Biochemist: A phenylalanine sits in a loop of our target, the coat protein from Leviviricetes, beside strands bearing both greasy and charged residues. The binder is a nanobody, numbered sequentially along its chain rather than by an antibody scheme.

The target is: MAIGDPITFAYDGANITLNRTGWGSYSSVYEGVATGLALKLSFKHTIPAIGADGESHLVRLDVDHFDTTTLAFLRRTSAWISTRTDGLPQDNENSEDAMEALVDFLTDGNITKVVGRQS

The starting binder is: QVQLQESGGGLVQAGGSLRLSCAASRSLNDDVIYNWYRQPPGMQRELVATIAGTLFTRYADSVKGRFTISRDRARNTVYLQMNSLKPEDTGVYYCNAIEPDEDGEPYTEYWGQGTQVTVSS

Here is the predicted structure of the unmutated complex.
């Protein structure tokens, strides 16, 4: 089952439409734009052969910032979440549990602490 | 090291069209940012157009509606289609690429050597 196209994505208090602009066997890329911003949401999966281990899943956001007067690229800000398991398909529940726990921990307050270099 | 090679410049009459090409010597990361700059005679270099990803394009006010930046990922080439050219579009046009690494930091900037565009009245 594929993630939908388009995705409505909230960024800095605004909804941005992300359209699928690329895909591979176990990857996809969605892009959106706003004033002075180019957003890219990427999905990448490493699926082992039957009987092998080392499954991983990545969700990544890249935001490119541009000066709205000069048009020049200023900086890229990125954030991602990834899971990895050594195991067979039954590890999907464990991967879900880990990702859900991490997402639940990352409240607005805890995100502010992490970005503020608190640990 | 990446080499950017511009081509397609030349002499054209006002109202005419040119298509500039910029070929990269190797495949750049998919999230590379390409820019076209120009340097008019006796003036500072100015950004003309930018393309990032598939959907993000921006243009200087002086060229909006006349110029189109585009990218051919398979050929590692970026283009600038210039229509309705005016004498004030005369200058040396430079290709520029900003390639972030896979982690989004740090990035490397590449410049071409430029191609002359001359628009006669």

Structural biologist: Every structure and outcome here is computed, with no assay behind it. That loop residue is the target's F73. Each round makes replacements in the incumbent, the best binder so far.

Biochemist: Take L55M with F56T, in CDR2. L55 touches target T21 and E31, while F56 rests against target V33, L37, A38 and F66. Would this variant bind more weakly than the starting design, or more strongly?

Structural biologist: Far more weakly, by prediction, with no reliable placement on the target. Losing the ring from that hydrophobic patch is a plausible cause, though the two replacements aren't separated.

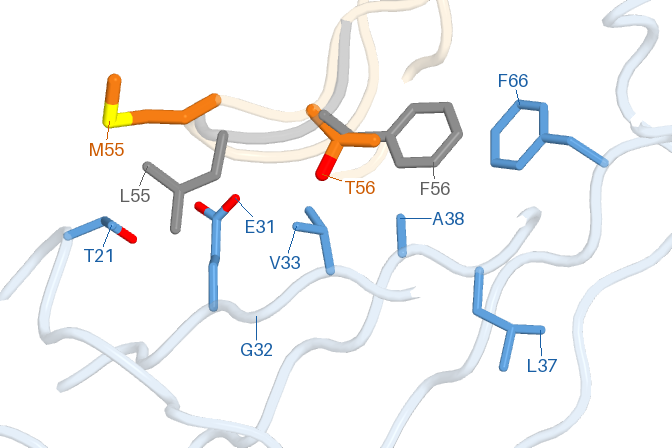
F56T and L55M are laid onto the earlier pose near target T21, E31, V33 and F66, with old side chains gray, new ones orange and target residues blue. These views use one predicted model apiece and draw its polar contacts as dashes; a bond that most other predictions lack is treated as absent in the text.

Biochemist: R58, in CDR2, leans on target L71. I'm curious whether R58A leaves the target bound more firmly.

Structural biologist: Yes, more firmly in the prediction, so it becomes the incumbent. A58 only grazes target L71, and binder F56 now reaches target G36. Removing a long, charged side chain may let the nearby ring settle.

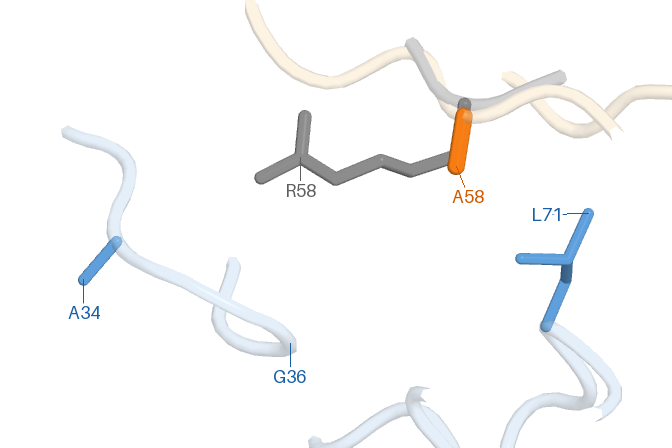
R58A is shown with target A34, G36 and L71.

Biochemist: G53, in CDR2, just brushes target E31. Explain whether G53R gains or loses affinity against the incumbent.

Structural biologist: Neither; predicted affinity is about the same, so glycine stays. R53 forms a salt bridge with target D64 and lies against target K40, but the positive charges of target K40 and R76 are close. Attraction and repulsion may cancel.

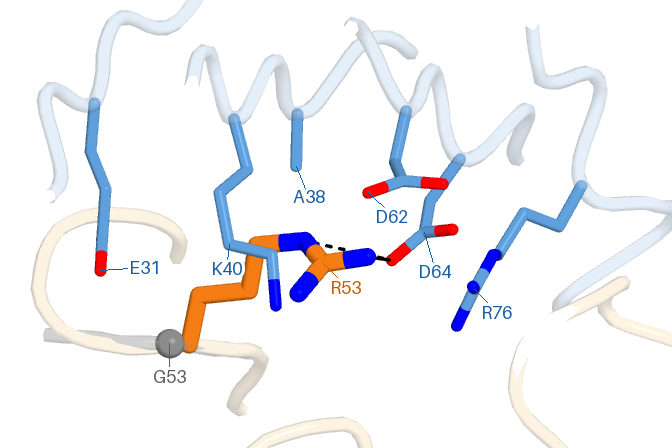
G53R is shown with target E31, K40, D64 and R76.

Biochemist: I98, in CDR3, sits against target F73. Is binding better after I98Y, or not?

Structural biologist: It's predicted to be worse. Y98 holds no steady contact, although binder A58 closes on target L71. The larger, polar-tipped ring probably fits poorly beside the target's phenylalanine.

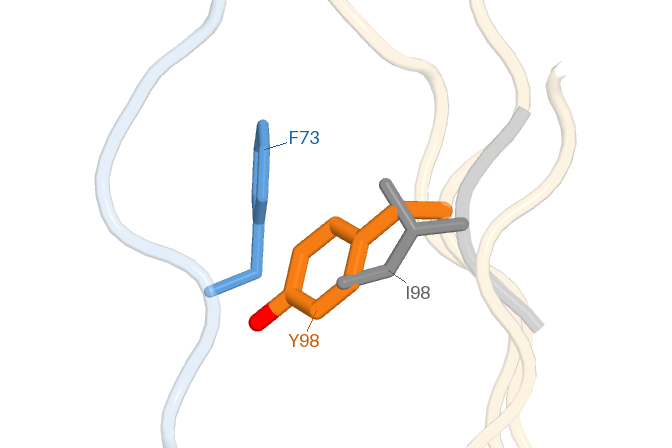
I98Y is shown with target F73.

Biochemist: Next come D31N and A58E. D31, in CDR1, forms salt bridges with target K40 and R76, near target D62; A58 grazes target L71. Would binding be weaker or stronger?

Structural biologist: Far weaker is the expectation, and no dependable complex emerges. Asparagine gives up the charge behind those bridges, while glutamate puts a charge beside a leucine. Either could hurt.

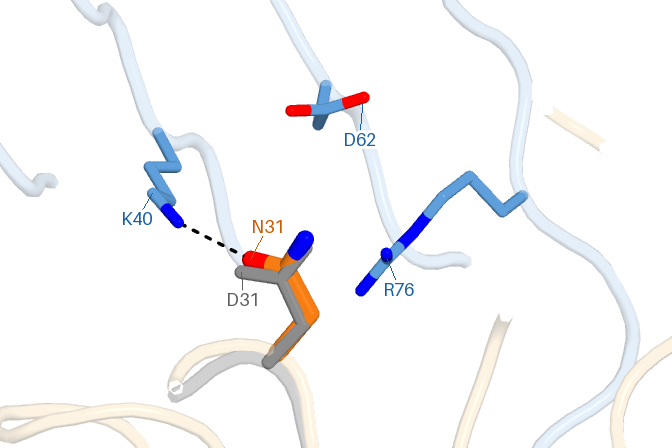
D31N is shown with target K40, D62 and R76.

Biochemist: D31K, F56M and A58M alter that bridging aspartate, the ring on the hydrophobic patch and the alanine by target L71. Do they leave the target held more firmly?

Structural biologist: No, much less firmly as modelled, and the binder's position is uncertain. Lysine could repel target K40 and R76, and methionine lacks the ring's flat face, but I can't apportion blame.

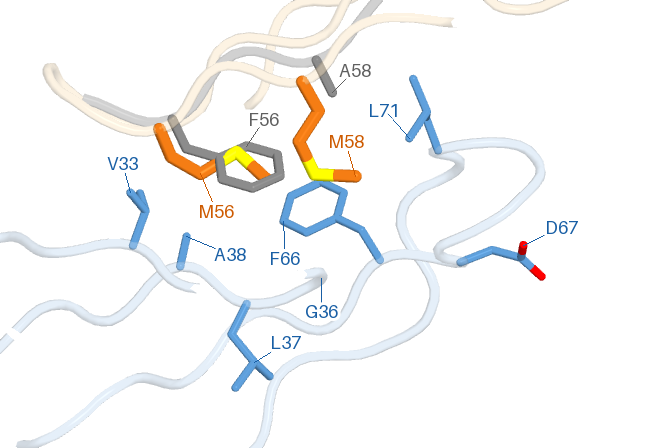
F56M and A58M are shown with target V33, L37, F66 and L71.

Biochemist: L55 touches target T21 and E31, F56 covers the patch, and E102 in CDR3 skims target R60 and R76. Does combining L55D, F56H and E102D gain or lose affinity?

Structural biologist: It loses a great deal of predicted affinity, leaving no trustworthy contacts to read. I suspect the added polarity in CDR2, although E102D isn't tested alone.

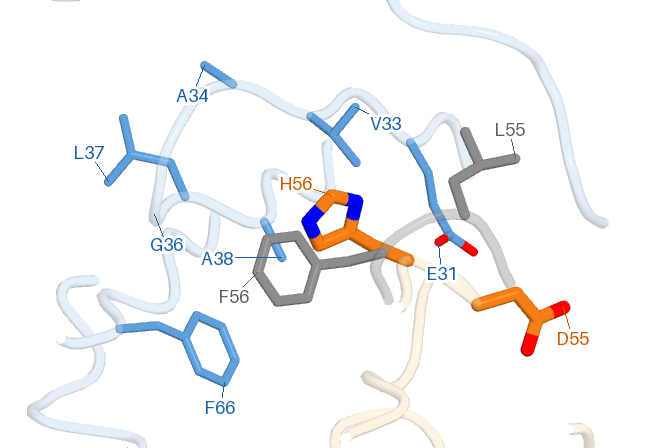
F56H and L55D are laid onto the earlier pose near target E31, V33, L37 and F66.

Biochemist: I33, in CDR1, contacts target F66 and F73. In CDR3, I98 meets target F73 and P100 meets target R76. Is binding better after I33L, I98V and P100T?

Structural biologist: No, it's computed to be far worse, without a convincing docked arrangement. Reshaping two hydrophobic side chains while removing a rigid proline may spoil the fit around target F73.

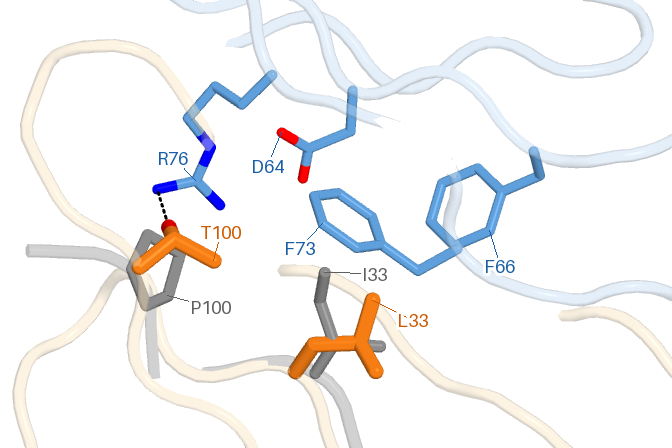
I33L and P100T are shown with target F66, F73 and R76.

Biochemist: L55R changes only the leucine lying against target T21 and E31. Would it bind more weakly than the incumbent, or more strongly?

Structural biologist: Much more weakly, the prediction says, with no settled binding mode. A nearby glutamate doesn't guarantee arginine a salt bridge. This spot seems to favor leucine's compact, nonpolar packing.

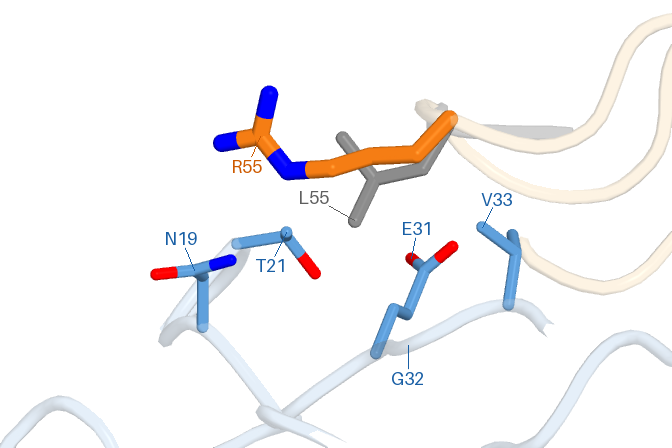
L55R is shown with target N19, T21, E31 and V33.

Biochemist: F56 spans target V33, G36, L37, A38 and F66. I'd like your view on whether F56N alone gives a firmer hold.

Structural biologist: No, a far looser one is predicted, and the binder can't be placed with confidence. A small amide presumably cannot cover that hydrophobic surface, which fits the earlier rounds that replace this phenylalanine.

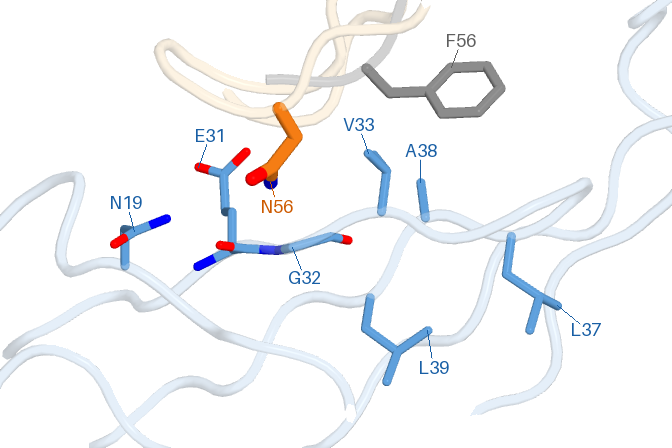
F56N is shown with target V33, L37 and A38.

Biochemist: T54, in CDR2, hydrogen-bonds to target E31, including through backbone, and Y107, in CDR3, contacts target F73. Explain whether T54S with Y107F gains or loses affinity.

Structural biologist: It gains predicted affinity, and both enter the incumbent. S54 keeps the hydrogen bonding and lies against target T21, while F107 still meets target F73. Serine may fit more easily, or dropping tyrosine's hydroxyl may suit a nonpolar neighbor; neither replacement can take sole credit.

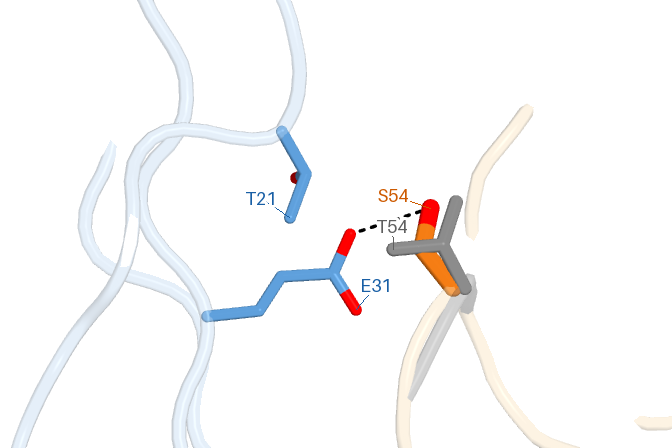
T54S is shown with target T21 and E31.

Biochemist: In CDR2, T50 brushes target F66 and L71, A52 rests on target F66, and S54 bonds to target E31. Is binding better after T50S, A52S and S54N, or not?

Structural biologist: It's far worse as modelled, and no clear pose results. A hydroxyl against target F66 could be costly, or asparagine could disturb the hydrogen bonding.

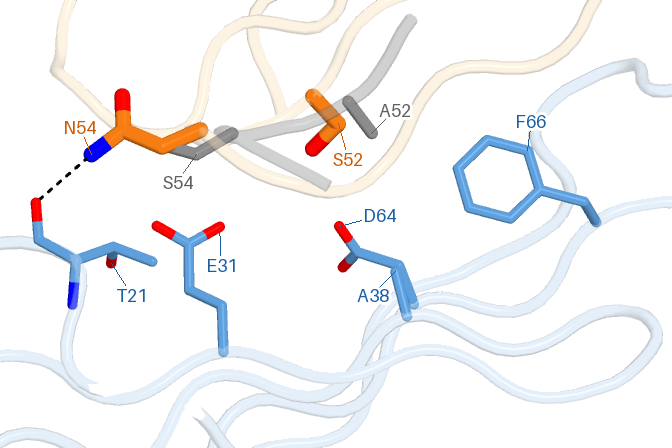
S54N and A52S are shown with target T21, E31 and F66.

Biochemist: A58 grazes target L71, I98 contacts target F73, and E102 hardly reaches target R60. Would A58L, I98V and E102S make binding weaker or stronger?

Structural biologist: Far weaker, by computation. Yet L58 presses on target L71, V98 keeps target F73, S102 still skims target R60, and binder T50 gains packing against target F66. The contacts don't explain this loss.

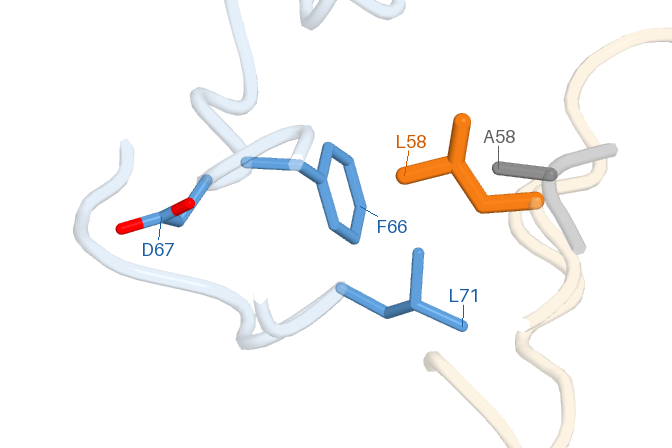
A58L is shown with target F66, D67 and L71.

Biochemist: In the incumbent, P100 lies against target F73 and R76. I wonder whether P100Y leaves the target bound more firmly.

Structural biologist: No, less firmly in the model. Y100 has the same partners, so the contacts offer no explanation. Proline's constrained backbone may help shape CDR3.

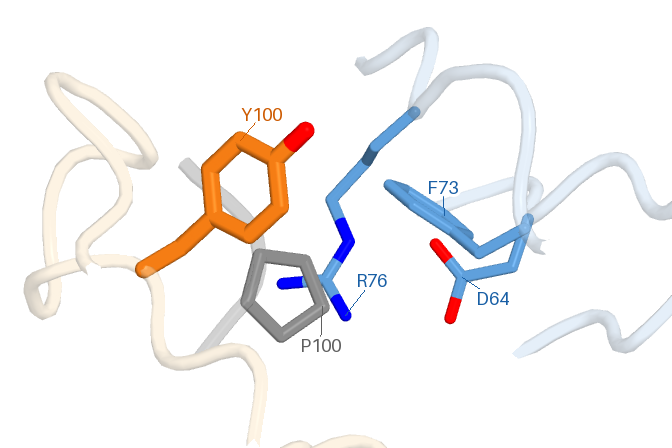
P100Y is shown with target D64, F73 and R76.

Biochemist: I98L returns to the isoleucine against target F73. Does it gain or lose affinity?

Structural biologist: It gains computed affinity and becomes the incumbent. L98 keeps that contact, while binder D103 and G104 acquire backbone hydrogen bonds to target R60 and R76, respectively. Moving the side chain's branch point may let CDR3 lie closer to the target's strands.

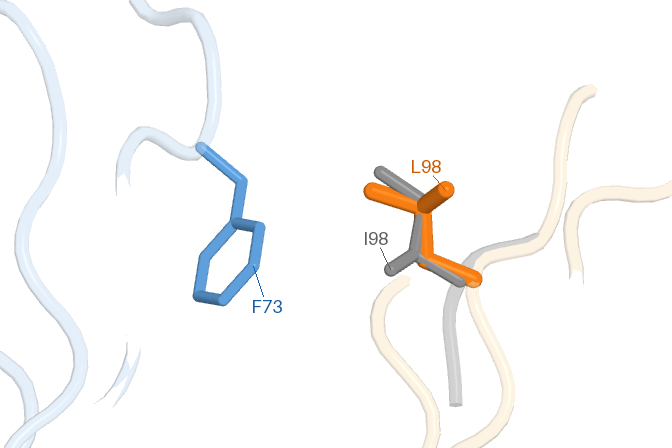
I98L is shown with target F73.

Biochemist: Y34, in CDR1, has no lasting target contact, F56 covers the hydrophobic patch, and E105, in CDR3, brushes target R76. Is binding better after Y34F, F56Y and E105F?

Structural biologist: Better, yes, as predicted, and all three carry forward. F34 still has no lasting contact, Y56 covers the same patch, and F105 lies against target R76 and S78. A ring against arginine's flat charged group could explain the gain, but no replacement is isolated.

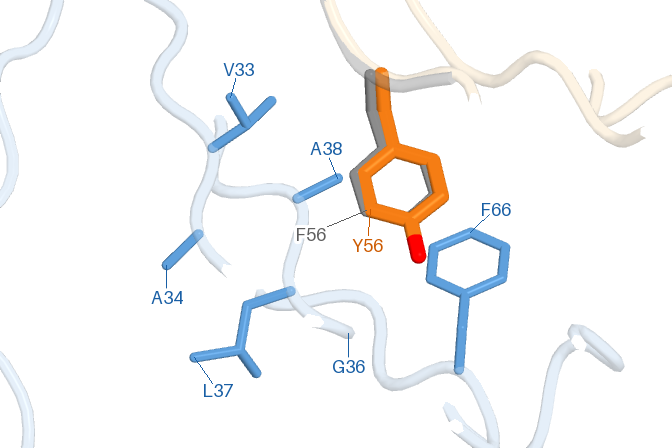
F56Y is shown with target V33, G36, L37, A38 and F66.

Biochemist: L98 meets target F73, P100 meets target R76, and D103 has its backbone bond to target R60. Would L98F, P100D and D103W bind more weakly or more strongly?

Structural biologist: Far more weakly, in the prediction. F98 keeps target F73, D100 forms a salt bridge with target R76, and W103 finds target W80. But binder G104 loses its bond to target R76, and binder F105 leaves target R76 and S78. The new contacts seem poor compensation for a disturbed CDR3.

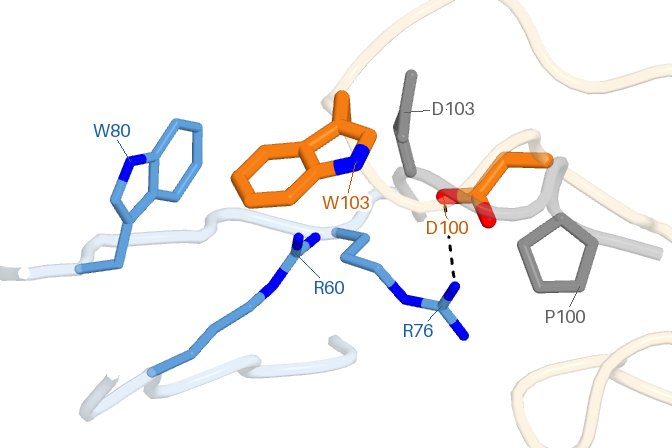
D103W and P100D are shown with target R60, R76 and W80.

Biochemist: G104 has that backbone hydrogen bond to target R76. Does G104M leave the target bound more firmly than the incumbent does?

Structural biologist: No, less firmly as computed. M104 rests against target D62 and R76 but loses the hydrogen bond, and binder D31 trades its salt bridge with target R76 for a backbone bond. The added bulk may shift that arginine.

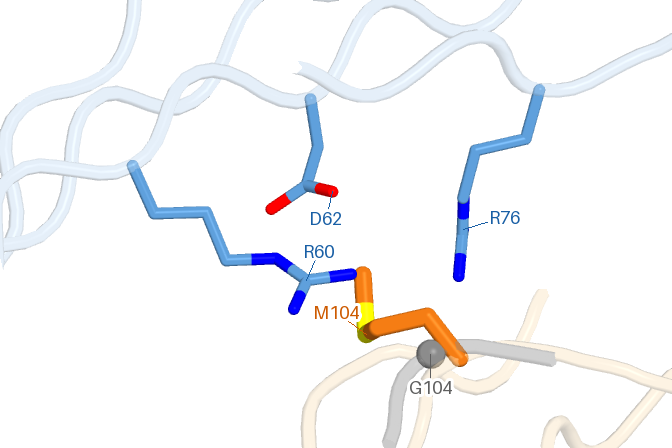
G104M is shown with target R60, D62 and R76.

Biochemist: Which design comes out best overall?

Structural biologist: The one carrying Y34F, T54S, F56Y, R58A, I98L, E105F and Y107F. It is predicted to bind far better than the start, with a confidently modelled interface.

Its sequence is: QVQLQESGGGLVQAGGSLRLSCAASRSLNDDVIFNWYRQPPGMQRELVATIAGSLYTAYADSVKGRFTISRDRARNTVYLQMNSLKPEDTGVYYCNALEPDEDGFPFTEYWGQGTQVTVSS

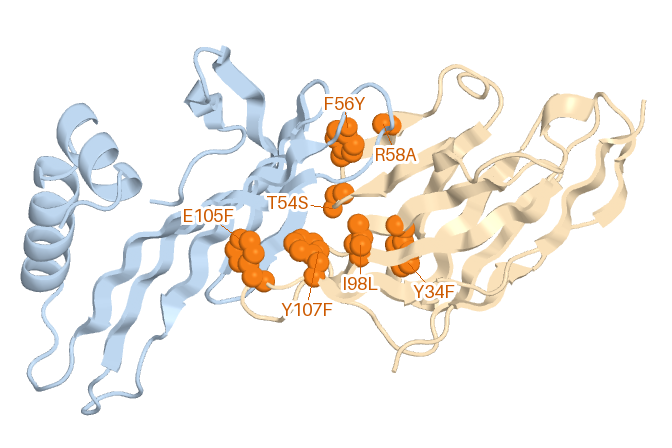
The whole final complex shows the target in pale blue and the binder in pale orange, with side chains that differ from the start as orange spheres.

Biochemist: So what does this target want from a binder?

Structural biologist: In CDR2, the predictions favor phenylalanine or tyrosine at 56, covering target V33, G36, L37, A38 and F66. Beside it, they favor leucine at 55, a small hydroxyl side chain at 54 for target E31, and alanine over arginine at 58. Around the target's loop, they favor nonpolar side chains: binder I33, L98 and F107 against target F73, and framework L47 against target L71 and A72. Shape matters there, since leucine outranks isoleucine at 98.

At the charged end of the site, the favored design has binder D31 bridging target K40 and R76. Binder P100, G104 and F105 gather around that arginine, and binder D103 makes a backbone bond to target R60.

The predictions argue against a small polar residue at 56, arginine at 55, tyrosine at 98 or 100, and methionine at 104. Removing the negative charge at 31 also looks risky, though that evidence comes only from combined replacements. Above all, they favor preserving the CDR2 packing and the CDR3 backbone bonds over adding contacts at their expense.